A helical surface that mixes small and greasy side chains with acids, amides and a histidine poses a chemical problem: a binder must cover the nonpolar patches without stranding the polar groups beside them. Here that surface belongs to an arsenate reductase family protein from Undibacterium, and the binder is a nanobody. All structures and binding effects below come from computation rather than experiment.

Target: MTITIYHNPRCSKSRETLALAEAIASNQQRQLIVVEYLKQPLNEDELRHLWQQTGESLDAFVRTSEEEFATNNLSLADADKVFSAMAVAPKLMQRPVVVVDGRAVICRPPEKIHSLFAEAV

Starting nanobody: QVQLQESGGGLVQPGGSLRLSCAASGLTSSTYYMSWYRQAPGKERELVATTYSRSGYRQYADSVKGRFTISRDNAKNTVSLQMNSLKPEDTAVYYCNLKEYSDGSFDDYWGQGTQVTVSS

Predicted complex (target, then binder):
């Protein structure tokens, strides 16, 4: 079973989440895959699939405050245009995102990663 | 320098209960895991239970689920392990572990260990 993190090294929440993922992977003997999505951008279909795995509304998955949101005239009402733009401007994607067993979580704050492994207390 | 002190080990009959405690001192971060590990004679050290300082996260080894409960008192930086329905296979040295977050990684700290023996 694999833990995948979509990581931005310049983001403090992403760095902290990576450290949490490393600790969990070590304790559970799981493989950890780190994707630096700014260097290896997801394509449109991969972005749509990742968003669907989060179960979040699109406004949680998109960084609407980024200049590229405005300069591309994006609207959350047009999800296809958002994913097309995000594929070429990956800064538009919210981070970090962690995936385990087909379920994803936007780890803001970083400790949300634990919801992928914990049962209700 | 983080220091860990375990207590509460001992000899108990099968089906009995024990409560372990671990107190941490010297923490410089509010972001850490506290865990219990155990090592039986001739076996590798294994994770028993873990908790995180900033959430309600708990994780247990499959062999102890439903029997052991980890709890944490952040005000005293103390973690406890309530061990119920103890079995001979739970016999081991139990170690408190603390993983403290610093600069993008965790630093490990270990207690000296406390012996738990389950035998008639």
């Amino acid at each position: 079973m694999t833990i995948t993190i979509y990581h931005n090294p310049r983001c403090s929440k992403s760095r902290e989440t990576l450290a949490l993922a490393e600790a969990i992977a070590s304790n559970q003997q799981r493989q950890l895959i780190v994707v630096e999505y700014l260097k290896q951008p997801l394509n449109e279909d991969e972005l749509r699939h990742l968003w669907q795995q989060t179960g979040e509304s699109l406004d949680a998955f998109v960084r609407t405050s980024e200049e590229e949101f405005a300069t591309n005239n994006l609207s959350l009402a047009d999800a296809d245009k958002v994913f097309s733009a995000m594929a070429v401007a990956p800064k538009l994607m919210q981070r970090p995102v962690v995936v385990v067993d087909g379920r994803a979580v936007i780890c803001r704050p970083p400790e949300k990663i634990h919801s992928l492994f914990a049962e209700a207390v | 320098q983080v220091q860990l002190q375990e207590s509460g080990g001992g000899l108990v009959q099968p089906g009995g209960s024990l409560r372990l405690s671990c107190a941490a001192s010297g923490l410089t971060s509010s972001t850490y895991y506290m865990s219990w590990y155990r090592q039986a004679p001739g076996k590798e050290r294994e994770l028993v239970a873990t908790t995180y300082s900033r959430s309600g996260y708990r994780q247990y080894a499959d062999s102890v689920k439903g029997r052991f409960t980890i709890s944490r008192d952040n005000a005293k930086n103390t973690v406890s392990l309530q061990m119920n329905s103890l079995k001979p296979e739970d016999t081991a040295v139990y170690y408190c572990n603390l993983k403290e977050y610093s600069d993008g990684s965790f630093d490990d700290y270990w207690g000296q260990g406390t012996q738990v023996t389950v035998s008639s």

Residues are numbered sequentially along each chain, not by an antibody scheme. At the start, the binder's Tyr33 (CDR1) and Tyr52 (CDR2) lie against the target's Leu20 and His114. Its CDR3 reaches target Glu16, Ala19, Leu20 and Ala23, while framework Tyr37 and Leu47 meet target Asn27. Each mutant is made from, and compared with, the best design so far, called the baseline.

What does E100L/D107E do to the predicted binding? It enhances it, and this mutant becomes the baseline. Neither CDR3 position touches the target steadily, before or after. Elsewhere, binder Lys99 now rests against target Ala23 and Asn27 and hydrogen-bonds to Ser26, while binder Ser55 loses its hydrogen bond to target His114 and binder Tyr101 leaves target Glu16. The mutations may help indirectly by reshaping CDR3, but their contributions cannot be separated.

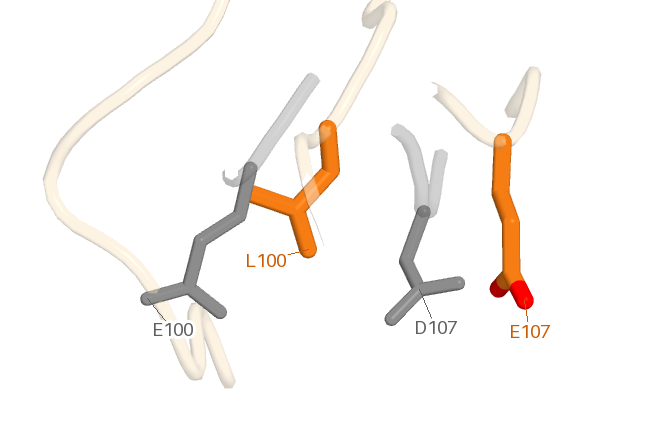
E100L/D107E, with no target residue near enough to draw; in the close-ups, old side chains are gray, new ones orange and target residues blue. Here and below, any dashes link polar atoms that lie close in one sampled model; some don't hold up in repeat predictions, and the text doesn't count them.

Is the CDR2 mutant S55L/R58F predicted to be an improvement or a regression? A large regression. Binder Ser55 and Arg58 only graze target His114 and Glu119, respectively, and their hydrophobic replacements find no lasting contact. The binder shifts, and its Lys99 loses hold of target Ala23, Ser26 and Asn27. Greasy groups may be ill suited to these polar surroundings, though either mutation could be responsible.

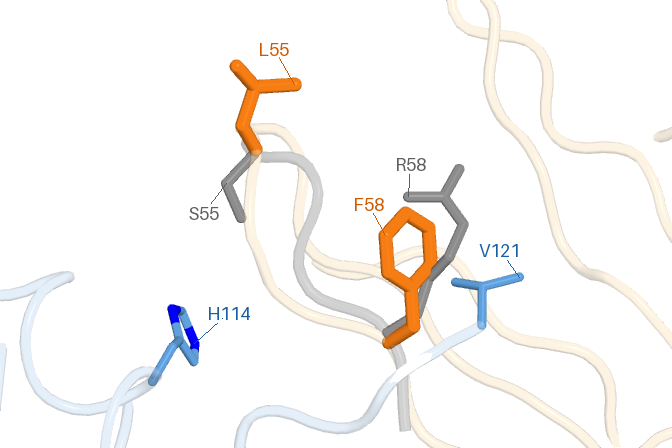
S55L/R58F, with target His114 and Val121.

If you tried Y52N/S55T/K99L, what outcome would you anticipate? A steep decline in predicted binding. No reliable binding arrangement emerges, so only the old contacts can guide us. Binder Tyr52 covers target Leu20, Glu111 and His114, a span that asparagine is probably too small to match. Leucine at binder position 99 cannot reproduce lysine's hydrogen bond to target Ser26. The change at 55 replaces only a marginal contact.

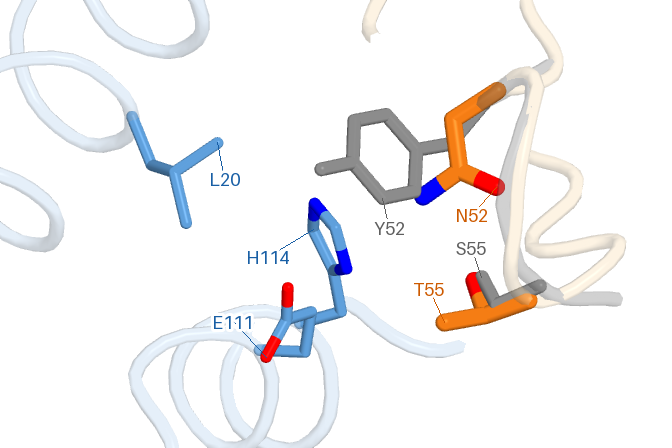
Y52N/S55T, overlaid on the baseline pose, with target Leu20, Glu111 and His114.

Does S55D reduce the binder's predicted affinity? No, it raises it, and the mutation is carried forward. Where serine only brushes target His114, aspartate forms a hydrogen bond with it, and neighboring binder Arg54 gains a salt bridge to target Glu111. A carboxylate is a good acceptor for a histidine NH, and this link may steady CDR2 so that the arginine can reach its partner.

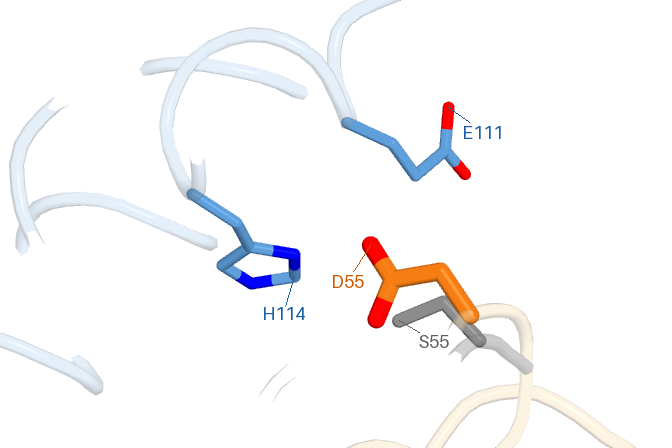
S55D, with target Glu111 and His114.

How does R54Y/Q59T/G104M affect the modelled binding? It impairs it severely, leaving no dependable docked structure. In CDR2, tyrosine cannot replace the salt bridge from Arg54 to target Glu111, and threonine may be too short for Gln59's hydrogen bond to target Gln28. In CDR3, methionine adds bulk where Gly104 skims target Ala19. Any of these could contribute.

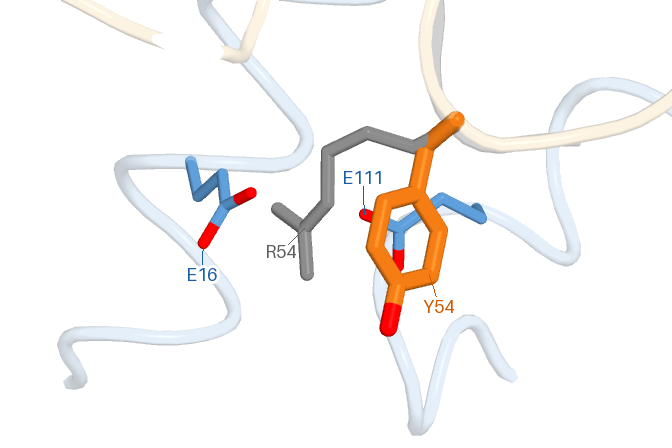
R54Y, overlaid on the baseline pose, with target Glu16 and Glu111.

Would T31I/D55Q/G56D be a step forward or back in predicted binding? A step forward, and all three mutations join the baseline. Binder Gln55 keeps the hydrogen bond to target His114 and also lies against that residue, plausibly thanks to its longer side chain. Positions 31 in CDR1 and 56 in CDR2 make no steady target contact in either form.

The fit also tightens nearby: binder Tyr33 reaches target Ile24, binder Tyr52 hydrogen-bonds to target Glu111, and binder Gln59 hydrogen-bonds to the backbone of target Phe117. This mutant alone cannot show which mutation matters most.

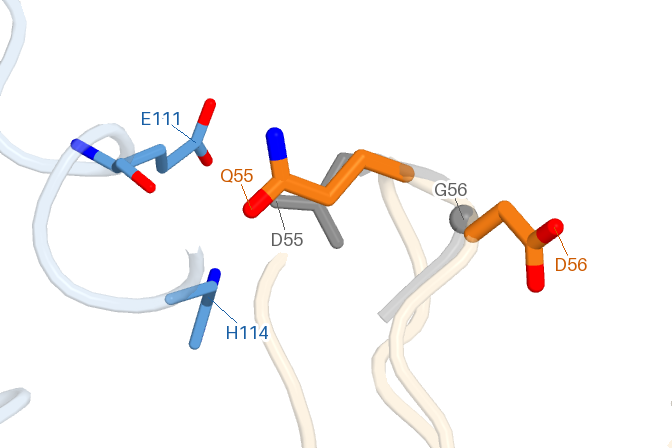
D55Q/G56D, with target Glu111 and His114.

What would you expect from Y52F/S105H? A decline in predicted binding. Binder Phe52 still covers target Leu20, Glu111 and His114, but has no hydroxyl to hydrogen-bond with Glu111. Position 105 in CDR3 only grazes target Ala19 as either residue. Binder Tyr33 also loses target Ile24, and the backbone of binder Tyr60 loses a hydrogen bond to target Glu119. The missing hydroxyl is a likely cause, although it is not tested alone.

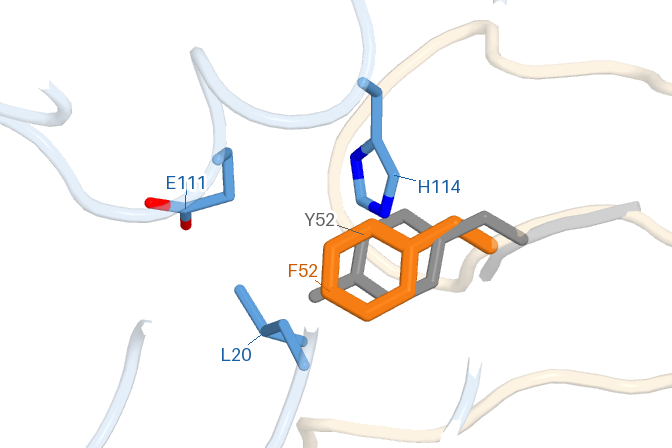
Y52F, with target Leu20, Glu111 and His114.

Does Y33E weaken the predicted binding? Yes, drastically, and no convincing complex is found. Binder Tyr33 sits at the heart of the site, covering target Leu20, Ala23, Ile24 and His114 and hydrogen-bonding to the histidine. Glutamate removes the ring and would put a charge against a largely nonpolar patch. Because this is a single mutation, the loss can be assigned to this position.

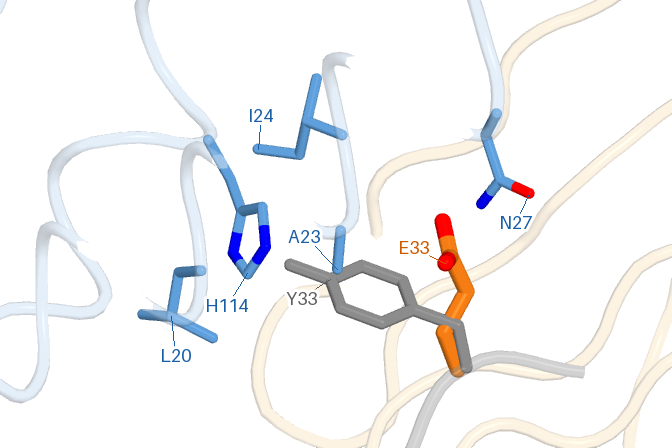
Y33E, overlaid on the baseline pose, with target Leu20, Ala23, Ile24, Asn27 and His114.

What effect does Y52K/F106W have on computed binding? It impairs it greatly, with no trustworthy placement of the binder. Lysine could in principle pair with target Glu111, but lacks the flat face that Tyr52 presents to Leu20 and His114. In CDR3, Phe106 fits against target Ala19, Leu20 and Ala23, where tryptophan may be too bulky. The two effects cannot be untangled.

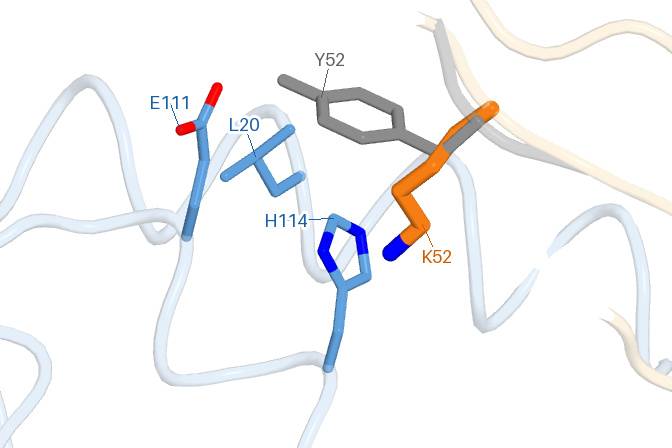
Y52K, overlaid on the baseline pose, with target Leu20, Glu111 and His114.

In predicted binding, is T50H/R54H/Y57S better or worse than the baseline? Far worse, and its position on the target is uncertain. All three mutations fall in CDR2. Serine removes the ring of Tyr57, which rests on target His114 and Phe117 and hydrogen-bonds to Gln28. Histidine, shorter than Arg54 and mostly neutral, is probably a poor partner for target Glu111. The other new histidine enlarges a residue that only brushes target Asn27.

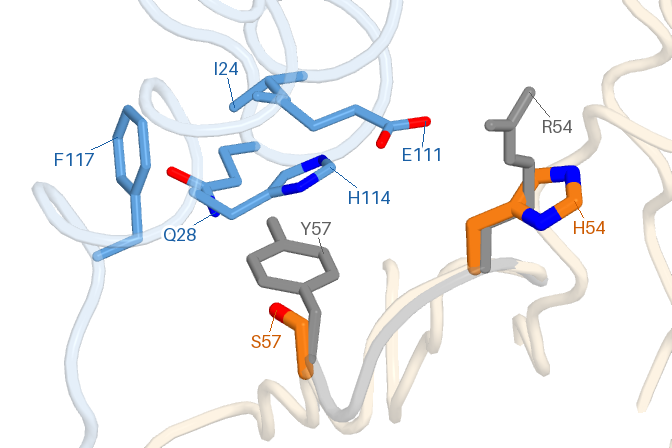
Y57S/R54H, overlaid on the baseline pose, with target Ile24, Gln28, Glu111, His114 and Phe117.

If you made Y52W/R54S/G104D, what would you anticipate? A sharp fall in predicted binding, with no well-defined complex. Binder positions 52 and 54 give up the hydroxyl and the positive charge that engage target Glu111, and staying aromatic at 52 does not preserve binding in this combination. Aspartate at 104 also brings charge near target Ala19. No single culprit can be named.

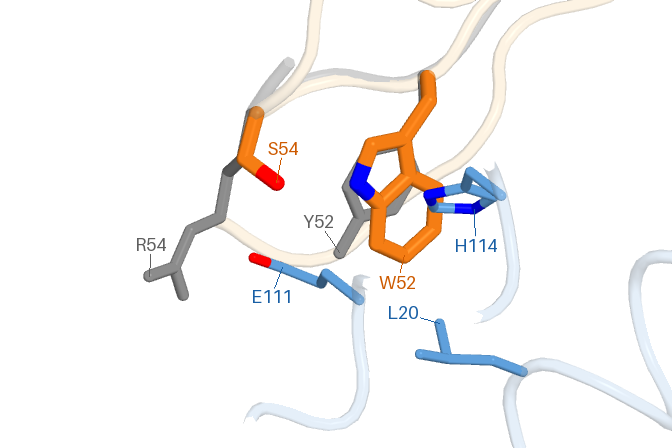
Y52W/R54S, overlaid on the baseline pose, with target Leu20, Glu111 and His114.

Does Q59M/K99W/Y101I lower the expected affinity? Yes, by a wide margin, and the binder finds no clear resting place. Methionine lacks the amide with which Gln59 bonds to the backbone of target Phe117. Tryptophan replaces the slender Lys99 that reaches target Ser26, and isoleucine replaces the Tyr101 ring lying on target Ala19. The loss of polar links is a plausible, though unproven, explanation.

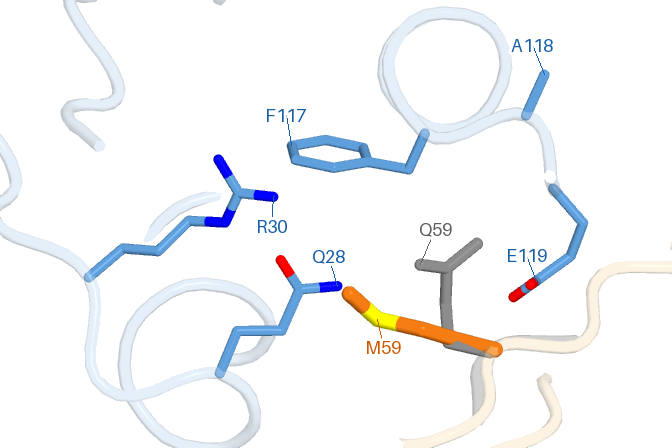
Q59M, overlaid on the baseline pose, with target Gln28, Arg30, Phe117, Ala118 and Glu119.

What does Q55S do to the predicted binding? It impairs it substantially. Restoring the original serine keeps a hydrogen bond to target His114 but loses the snug contact with it. Binder Tyr52 and Arg54 lose their polar links to target Glu111, and binder Tyr33 leaves target Ile24; a new contact between binder Gln59 and target Gln28 does not compensate. The hydrogen bond alone thus seems insufficient, and glutamine's greater reach may help seat the surrounding residues.

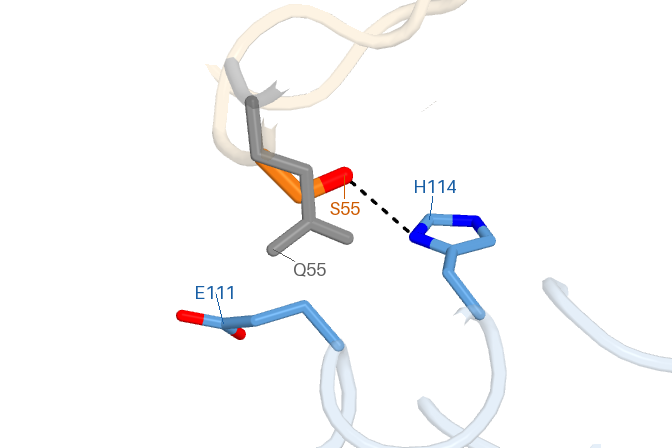
Q55S, with target Glu111 and His114.

Is Y52I/K99T/F106I a predicted gain or loss? A heavy loss, with no credible binding geometry. Binder Tyr52 and Phe106 both cover target Leu20, and branched isoleucines probably cannot match their broad rings. Threonine at binder position 99 is polar but likely too short to reach target Ser26. The blame cannot be divided among them.

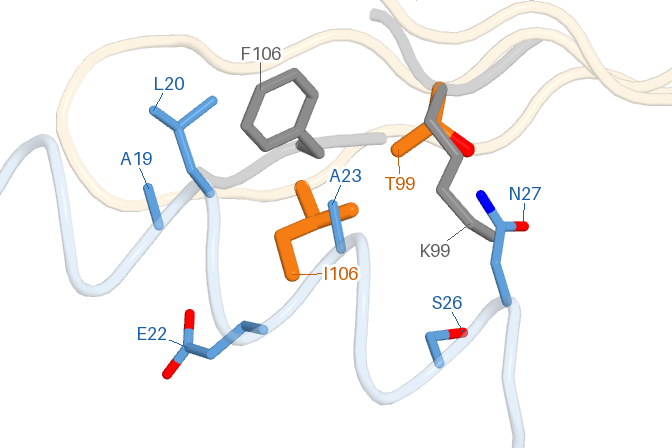
F106I/K99T, overlaid on the baseline pose, with target Ala19, Leu20, Glu22, Ala23, Ser26 and Asn27.

What outcome would you anticipate for Y101R? Essentially no change in predicted binding, so the baseline stays. This CDR3 position trades contact with target Ala19 for a salt bridge to target Glu16. Meanwhile, binder Tyr57 loses its hydrogen bond to target Gln28, and binder Lys65 its salt bridge to target Glu119. The gain and losses may simply offset one another.

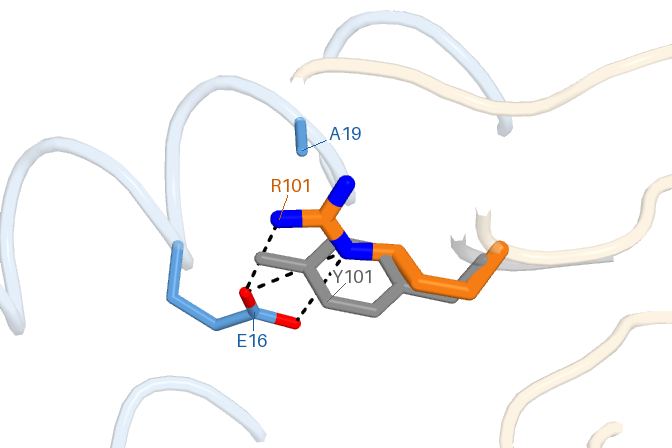
Y101R, with target Glu16 and Ala19.

The best design overall carries T31I/S55Q/G56D/E100L/D107E. It is predicted to bind far better than the starting nanobody, and its interface is modelled with confidence.

Final nanobody: QVQLQESGGGLVQPGGSLRLSCAASGLTSSIYYMSWYRQAPGKERELVATTYSRQDYRQYADSVKGRFTISRDNAKNTVSLQMNSLKPEDTAVYYCNLKLYSDGSFEDYWGQGTQVTVSS

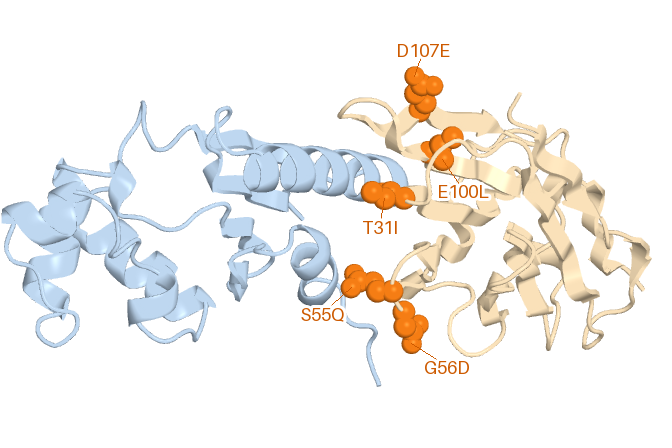
The final complex, with the target pale blue, the binder pale orange and side chains that differ from the start shown as orange spheres.

The predictions favor an aromatic core: binder Tyr33, Tyr52, Tyr57 and Phe106 spread over the target surface formed by Ala19, Leu20, Ala23, Ile24, His114 and Phe117. Around it they favor polar side chains with reach: Gln55 for target His114, Arg54 alongside the Tyr52 hydroxyl for Glu111, Lys99 for Ser26, and Gln59 for the Phe117 backbone. Framework Tyr37 and Leu47 hold target Asn27, while Tyr60 and Lys65 engage Glu119. Binder position 101 accepts tyrosine or arginine.

The clearest things to avoid are an acid at binder position 33 and shortening Gln55 to serine. Replacing the other core rings, or removing the polar groups at 54, 59 and 99, also looks unfavorable, although that evidence comes only from combined mutations.